# Side-chain replacements in a nanobody against a Megasphaera TetR-family regulator

The target was a TetR-family transcriptional regulator from Megasphaera, possibly just one domain of it.

Target sequence: MTKGEETKEKIIRQAAGLFWAKGYTATGVQDVLTAAGVTKGSFYFYFKSKKDVGFAAADFYETQVLGMMEGFAAREGTWESFIRSVVSVMIEEAEAGHFYGCPFSVLGMEIAFTEPDLAKAFLQGLEKIRALFQKVLLRSGIAEGQAESASRFLMTAYEGYLLQYRLSKDIQWLRSMRDDLAGMKLSASRP

Starting nanobody, numbered sequentially along the chain: QVQLVESGGGLVQVGGSLRLSCVVSGSTFDNYGTGWYRQAPGKRREMVADISYLYVEAYAGSVKGRFTISRDNAKKTSYLQMNNVKPEDTGVYYCRLFDARSYWGQGTQVTVSS

The two are predicted to dock like this:
Amino acid sequence: MTKGEETKEKIIRQAAGLFWAKGYTATGVQDVLTAAGVTKGSFYFYFKSKKDVGFAAADFYETQVLGMMEGFAAREGTWESFIRSVVSVMIEEAEAGHFYGCPFSVLGMEIAFTEPDLAKAFLQGLEKIRALFQKVLLRSGIAEGQAESASRFLMTAYEGYLLQYRLSKDIQWLRSMRDDLAGMKLSASRP
Amino acid sequence: QVQLVESGGGLVQVGGSLRLSCVVSGSTFDNYGTGWYRQAPGKRREMVADISYLYVEAYAGSVKGRFTISRDNAKKTSYLQMNNVKPEDTGVYYCRLFDARSYWGQGTQVTVSS
């Protein structure tokens, strides 16, 4: 990676972290300059605006979160083992002080009506997570006709637990999330 | 089967710089956070810095502004850049991988001399 590429990635990582922790609106370009240790001129060489960094942050979170989840999907044979592994990473991150909820919904909800094109990028990340859930459910034996609706329900519950964690900072929400999502009886709910 | 090997420790003068490396083998690195801890003689092991798989960084107050943690997922390596070192930075530095089992390295000695 070149020096220029390293600088660009550092700006993205620092901005993404600030957006996730304290909010997109609350984070100014100066905050990013300070966190990344770069000049205003260096920042504007790579990004025309905070919004351009916002799109890069959405892509960054998509790559990292989906990469982690796809890694577990490749190794875990069941929905239960998959979702336990995924949420266990969140629990470890929260115990280290590094977890602020779901970056896609946190940022997307904040800006849904003020920056709708950027919010759409975060929504696309959520859709990819839902699609991955569906894929894992199918491989776990959920009938094809039920896998999409099950994935939507699980995605809604997933986001609900993460919202509760972000608001409360209570890690018990994540521990409950792990057990509840893993133990959900989706095929047994059919009469 | 998971191994963490620290390197880069040694003797460094007050105000000097040193870079520690931790190479991880036998496990997935990209999915987990990694961190550096240290233990001075007669003291408890303490967190120095950590970095999440989402590149969120945290630092102990005593090293903030002087130390920088980073990671290279392609090389499965965690780095601790130590600048403007002080005598109180002397100790054994341990690398940690944050999964449910919490893997540790064997440590590398850093000695700060005047």
């Amino acid at each position: 990676m070149t020096k220029g590429e390293e600088t660009k990635e550092k700006i993205i990582r620092q901005a993404a972290g600030l957006f996730w922790a304290k909010g997109y609106t609350a984070t100014g370009v100066q905050d990013v300059l300070t966190a990344a240790g770069v000049t205003k001129g260096s920042f504007y060489f790579y990004f025309k605006s905070k919004k351009d960094v916002g799109f890069a942050a959405a892509d960054f979170y998509e790559t990292q979160v989906l990469g982690m989840m796809e890694g577990f999907a490749a190794r875990e044979g069941t929905w239960e083992s998959f979702i336990r592994s995924v949420v266990s990473v969140m629990i470890e991150e929260a115990e280290a002080g590094h977890f602020y909820g779901c970056p896609f919904s946190v940022l997307g909800m904040e800006i849904a009506f003020t920056e709708p094109d950027l919010a759409k990028a975060f929504l696309q990340g959520l859709e990819k997570i839902r699609a991955l859930f569906q894929k894992v459910l199918l491989r776990s034996g959920i009938a094809e006709g039920q896998a999409e609706s099950a994935s939507r329900f699980l995605m809604t519950a997933y986001e609900g637990y993460l919202l509760q964690y972000r608001l409360s900072k209570d890690i018990q929400w994540l521990r409950s999330m792990r057990d509840d999502l893993a133990g959900m009886k989706l095929s047994a709910s059919r009469p | 089967q998971v191994q963490l090997v620290e390197s880069g420790g040694g003797l460094v003068q007050v105000g000097g710089s040193l870079r520690l490396s931790c190479v991880v083998s036998g496990s997935t690195f990209d999915n987990y956070g990694t961190g550096w801890y240290r233990q001075a003689p007669g003291k408890r092991r303490e967190m120095v810095a950590d970095i999440s798989y989402l590149y969120v960084e945290a630092y102990a107050g005593s090293v903030k502004g002087r130390f920088t943690i980073s990671r290279d997922n392609a090389k499965k390596t965690s780095y601790l850049q130590m600048n403007n070192v002080k005598p109180e930075d002397t100790g054994v530095y341990y690398c940690r991988l944050f999964d449910a089992r919490s893997y540790w390295g064997q440590g590398t000695q850093v000695t700060v001399s005047s």

All structures and binding changes here are computational predictions, and none was measured.

## T28D/Y32F

This CDR1 mutant was predicted to bind about as tightly as the starting design. Asp28 turned the threonine's hydrogen bond with the target's Arg75 into a salt bridge. Phe32, lacking the tyrosine hydroxyl, stayed against the target's Val89 and also reached Phe72. Both changes looked chemically reasonable but brought no net gain, so the starting sequence remained the working design.

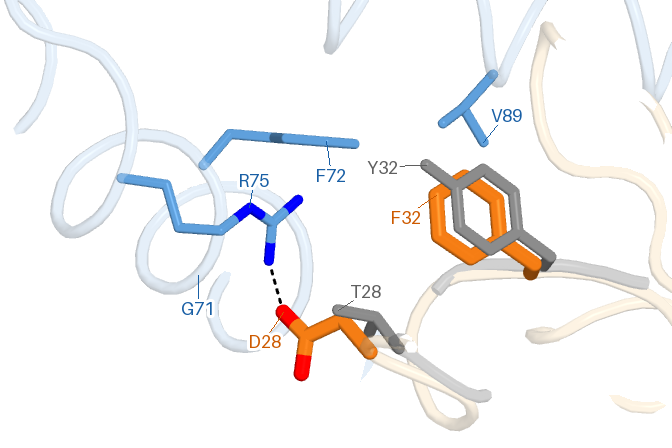
Y32F and T28D near the target's Phe72, Arg75 and Val89, with old side chains in gray, new ones in orange and target residues in blue. Dashes in these pictures mark polar contacts in a single prediction; a bond that most other predictions lack is treated as absent in the text.

## T28D/V56L

The prediction for this pair was enhanced binding. Asp28 again paired with the target's Arg75. In CDR2, Leu56 lay against the same target residues as the valine, Trp20, His98 and Tyr100, while the binder's Asp50 lost its packing against His98. Since T28D had brought no gain in its earlier pairing, the longer leucine probably helped by filling this aromatic site better. Both replacements entered the working design.

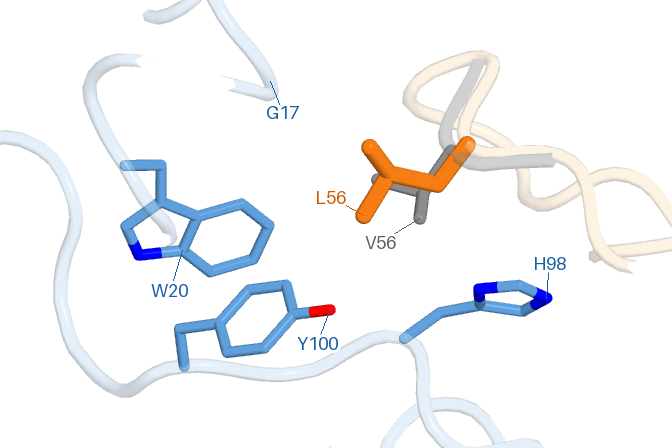
V56L beside the target's Gly17, Trp20, His98 and Tyr100.

## L54I/A58F

These CDR2 replacements gave a large decrease in computed binding. Ile54 kept the target's Tyr61 and Gln64 but lost the leucine's contact with Trp20. Phe58 pressed against the target's His98, which alanine had only grazed. Nearby, the binder's Ser52 lost its hydrogen bond to Glu93, and Tyr53 its backbone hydrogen bond to Gln64. Either the altered branching or the added bulk may have shifted the loop, and neither was kept.

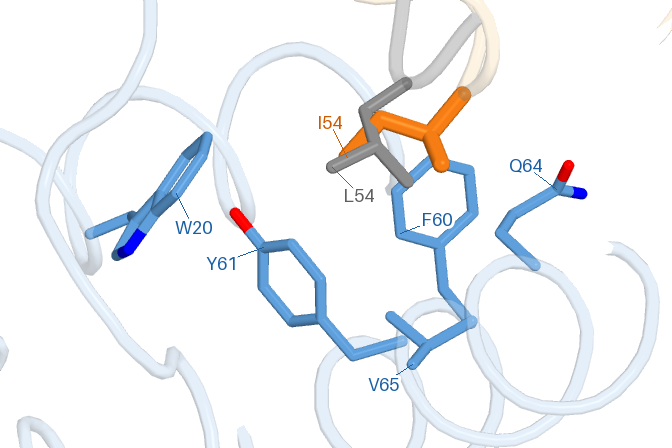
L54I among the target's Trp20, Phe60, Tyr61, Gln64 and Val65.

## D28N/N31I

This mutant was predicted to bind much more loosely than the working design. Neutral Asn28 gave up the salt bridge to the target's Arg75 and found no stable partner. Ile31 extended the asparagine's contact with the target's Met68 to Phe72, and the binder's Arg96 gained a salt bridge to Glu92. The lost charge may have outweighed these gains, or a β-branched residue may fit poorly at 31. The pair was dropped.

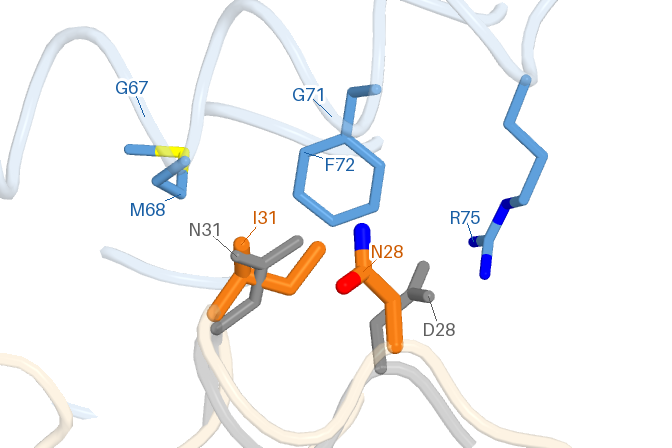
N31I and D28N near the target's Gly67, Met68, Phe72 and Arg75.

## Y53H/E57K

Predicted binding was sharply reduced, and the mutant could not be placed reliably on the target. In CDR2, Tyr53 had spanned the target's Gln64, Met68, Val89 and Glu93, a reach that the smaller, more polar histidine might not match. Glu57 had only brushed Gln14 and His98, but lysine reversed its charge. Without a trustworthy pose the cause stayed open, and the working design was unchanged.

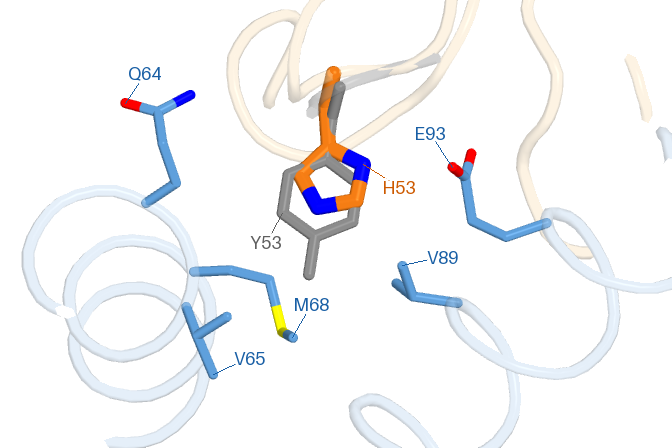
Y53H, with the mutant laid onto the earlier design's pose, near the target's Gln64, Val65, Met68, Val89 and Glu93.

## S52R/A100S

The computed change was a large decrease in binding, again with no dependable pose. Ser52 in CDR2 had hydrogen-bonded to the target's Glu93 and rested against His98, whereas Ala100 in CDR3 had scarcely met Glu92. Arginine might seem a natural partner for these acids, but it may be too long for the serine's place. Neither replacement was retained.

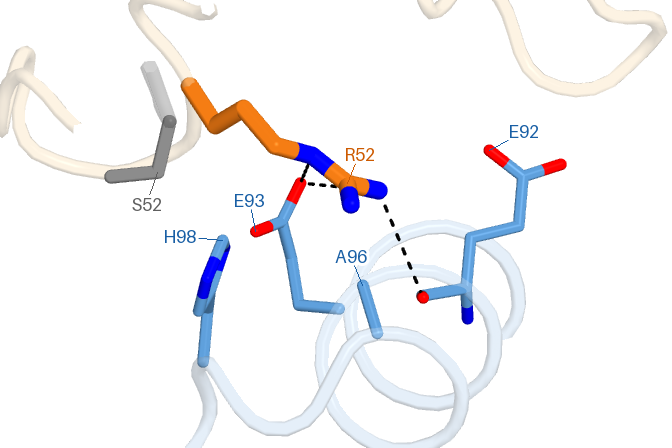
S52R near the target's Glu92, Glu93, Ala96 and His98.

## N31V/Y55D

This mutant was expected to bind far more loosely, and its position on the target was uncertain. Asn31 had contacted the target's Met68, and Tyr55 in CDR2 had lain against Arg13 and Phe60. Aspartate offered a charge complementary to Arg13 but removed the broad ring, while valine put another β-branched residue at 31. Either could have done the damage, and both were discarded.

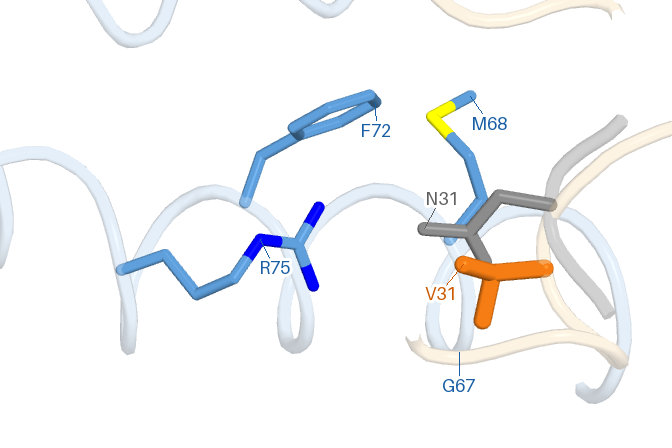
N31V near the target's Gly67, Met68, Phe72 and Arg75.

## Y32F/D99E

The prediction here was enhanced binding. Tyr32 by now touched the target's Phe72 as well as Val89, and Phe32 added Met68 to that nonpolar cluster. In CDR3, Asp99 had only skimmed the target's Glu92. Glu99, a methylene longer, lay along Phe72 and formed a salt bridge with Arg75, which Asp28 relinquished.

The binder's Arg96 also paired with Glu92 and its Phe98 settled against that residue, although Ser52 lost its hydrogen bond to Glu93. Better anchoring of CDR3 is a plausible explanation, but Glu99 was not tried alone. Both replacements joined the working design.

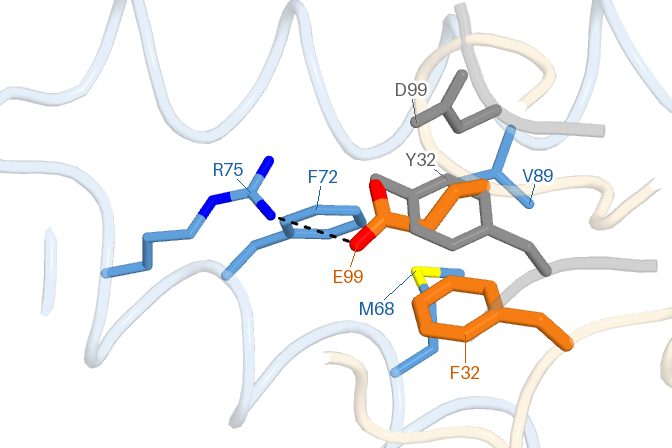
Y32F and D99E beside the target's Met68, Phe72, Arg75 and Val89.

## F32L/F98E

Computed binding showed a large decrease. Leu32 made no lasting contact where the phenylalanine had met the target's Met68, Phe72 and Val89. In CDR3, Phe98 had covered the target's Glu92, Glu93 and Ala96, and Glu98 instead brought a negative charge close to both acids. Lost packing and repulsion probably both contributed, so the two phenylalanines stayed.

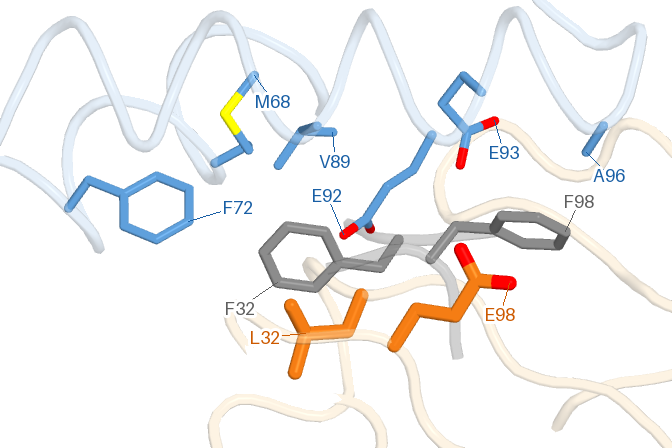
F98E and F32L facing the target's Met68, Phe72, Val89, Glu92, Glu93 and Ala96.

## Y55R/F98M

This mutant was predicted to bind more loosely. Arg55 preserved the tyrosine's contacts with the target's Arg13 and Phe60 but set a positive charge beside Arg13. Met98 only grazed the surface that the phenylalanine had covered, and the binder's Glu99 came away from Phe72. Repulsion at one site and poorer coverage at the other could each account for the loss. Neither replacement was carried forward.

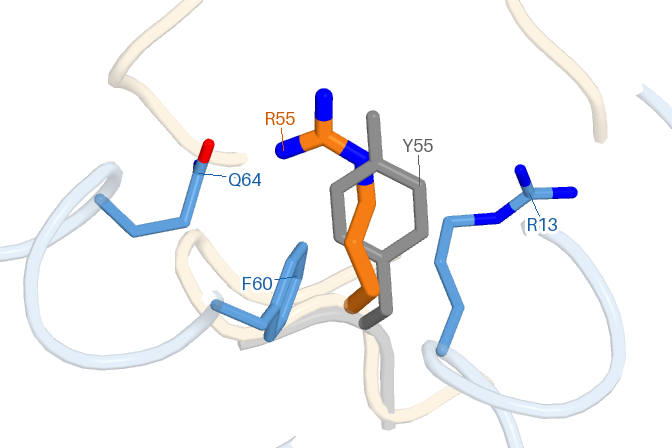
Y55R beside the target's Arg13, Phe60 and Gln64.

## Y53P/F98Y

Predicted binding fell steeply, and no convincing pose emerged. Tyr53 had leaned on the target's Glu93 and hydrogen-bonded to Gln64 through its backbone. Proline removes both the ring and the amide hydrogen, and it constrains the loop. That seems more disruptive than adding a hydroxyl to Phe98 near the target's Glu92 and Glu93, though the two effects were not separated. The working design stood.

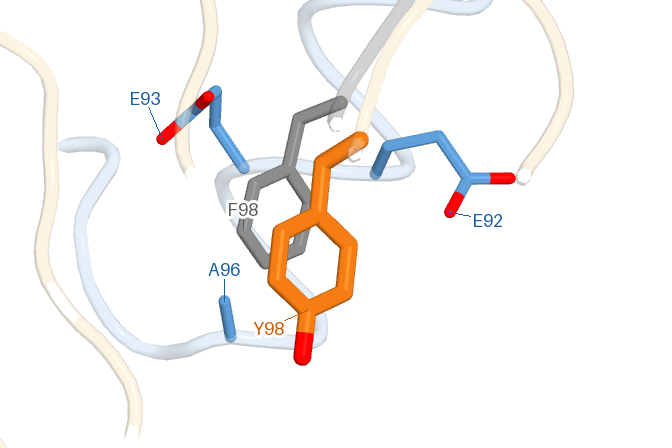
F98Y near the target's Glu92, Glu93 and Ala96.

## G33S/S52R

The computed outcome was a large decrease in binding. Gly33 in CDR1 and Ser52 had made only marginal contacts, whereas Ser33 hydrogen-bonded to the target's Glu93 and Arg52 to its His98. However, the binder's Tyr53 lost its backbone bond to Gln64, and Leu56 left Tyr100. The larger side chains may have made their new bonds by displacing CDR2. As with the earlier Arg52 mutant, nothing was kept.

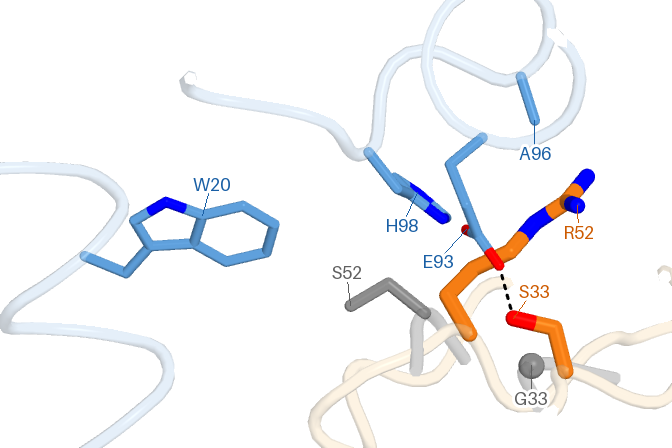
S52R and G33S beside the target's Trp20, Glu93, Ala96 and His98.

## F32Y/D50G

This mutant was expected to bind much more loosely. Restoring the hydroxyl at 32 preserved contact with the target's Phe72 and Val89 but lost Met68. Gly50 in CDR2 could not make the aspartate's hydrogen bond to the target's His98. The binder's Phe98 and Glu99 also lost their packing against Glu92 and Phe72, respectively, which new Tyr53 contacts apparently did not offset. Phe32 and Asp50 remained.

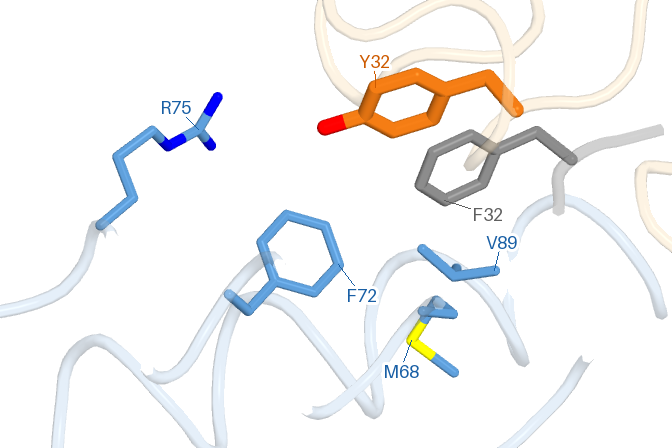
F32Y near the target's Met68, Phe72, Arg75 and Val89.

## L56F/E57I

The prediction for this CDR2 pair was enhanced binding. Leu56 had come to lie against the target's Gly17, Ala21 and Tyr100, and Phe56 kept these while also reaching Trp20. Glycine and alanine leave room on a helix surface, which probably suited a flat ring flanked by aromatics. Ile57 gave up the glutamate's hydrogen bond to the target's Gln14 and made little contact itself. The contacts point to Phe56, though it was not isolated, and both replacements entered the working design.

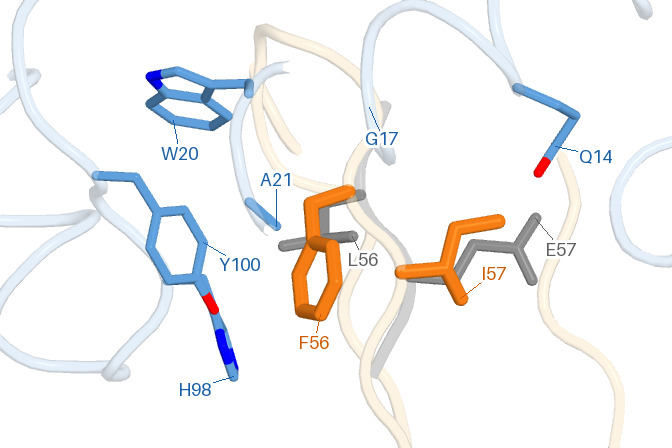
L56F and E57I beside the target's Gln14, Gly17, Trp20, Ala21, His98 and Tyr100.

## N31G/D50G

Computed binding decreased. Asn31 had rested on the target's Gly67 and Met68, whereas Gly31 hardly reached that helix. Gly50 again lost the aspartate's hydrogen bond to His98, along with its packing there. Glycine may also have made both loops more mobile. The mutant was set aside.

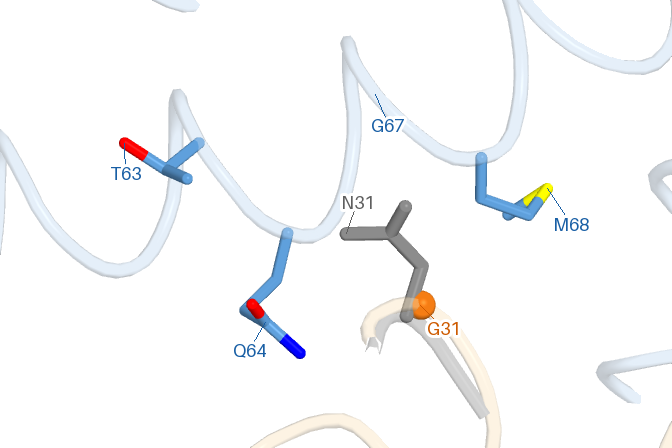
N31G near the target's Thr63, Gln64, Gly67 and Met68.

## What this target wants from a binder

The best design carried T28D/Y32F/V56F/E57I/D99E. It had a confidently modelled interface and was predicted to bind far better than the starting nanobody.

Final sequence: QVQLVESGGGLVQVGGSLRLSCVVSGSDFDNFGTGWYRQAPGKRREMVADISYLYFIAYAGSVKGRFTISRDNAKKTSYLQMNNVKPEDTGVYYCRLFEARSYWGQGTQVTVSS

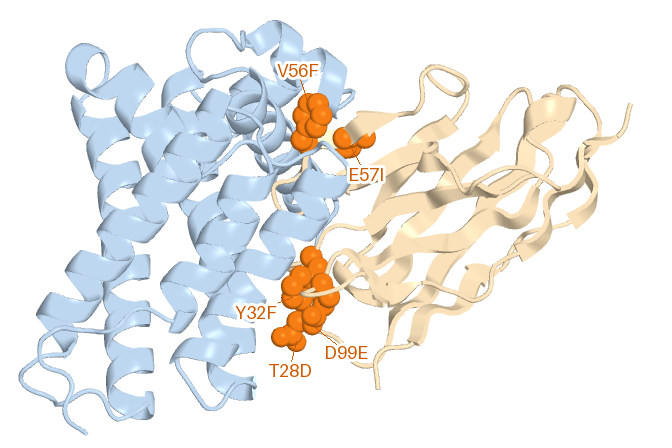
The whole final complex, with the target in pale blue, the binder in pale orange and side chains that differ from the start as orange spheres.

The predictions favor a largely aromatic CDR2 face. The binder's Tyr53 met the target's Trp20, Glu93 and Phe99, with backbone hydrogen bonds to Gln64 and Glu93. Leu54 fitted among Trp20, Tyr61, Gln64 and Pro103, Tyr55 covered Arg13 and Phe60, and Phe56 lay over Gly17 and Ala21, next to Trp20 and Tyr100.

In CDR1 and CDR3, they favor phenylalanine at 32 for the target's Met68, Phe72 and Val89, and at 98 for Glu92, Glu93 and Ala96. The preferred polar partners were the binder's Asn31 against Gly67 and Met68, Asp50 for His98, Arg96 for Glu92 and Glu99 for Arg75. Asp28 was retained, but it no longer formed its salt bridge.

The predictions disfavor like charges beside the target's Arg13 or its Glu92 and Glu93, loss of the rings at binder positions 32, 53, 55 and 98, arginine at 52, glycine at 50, and β-branched residues or glycine at 31. Because every mutant carried paired replacements, these preferences for single positions remain inferences.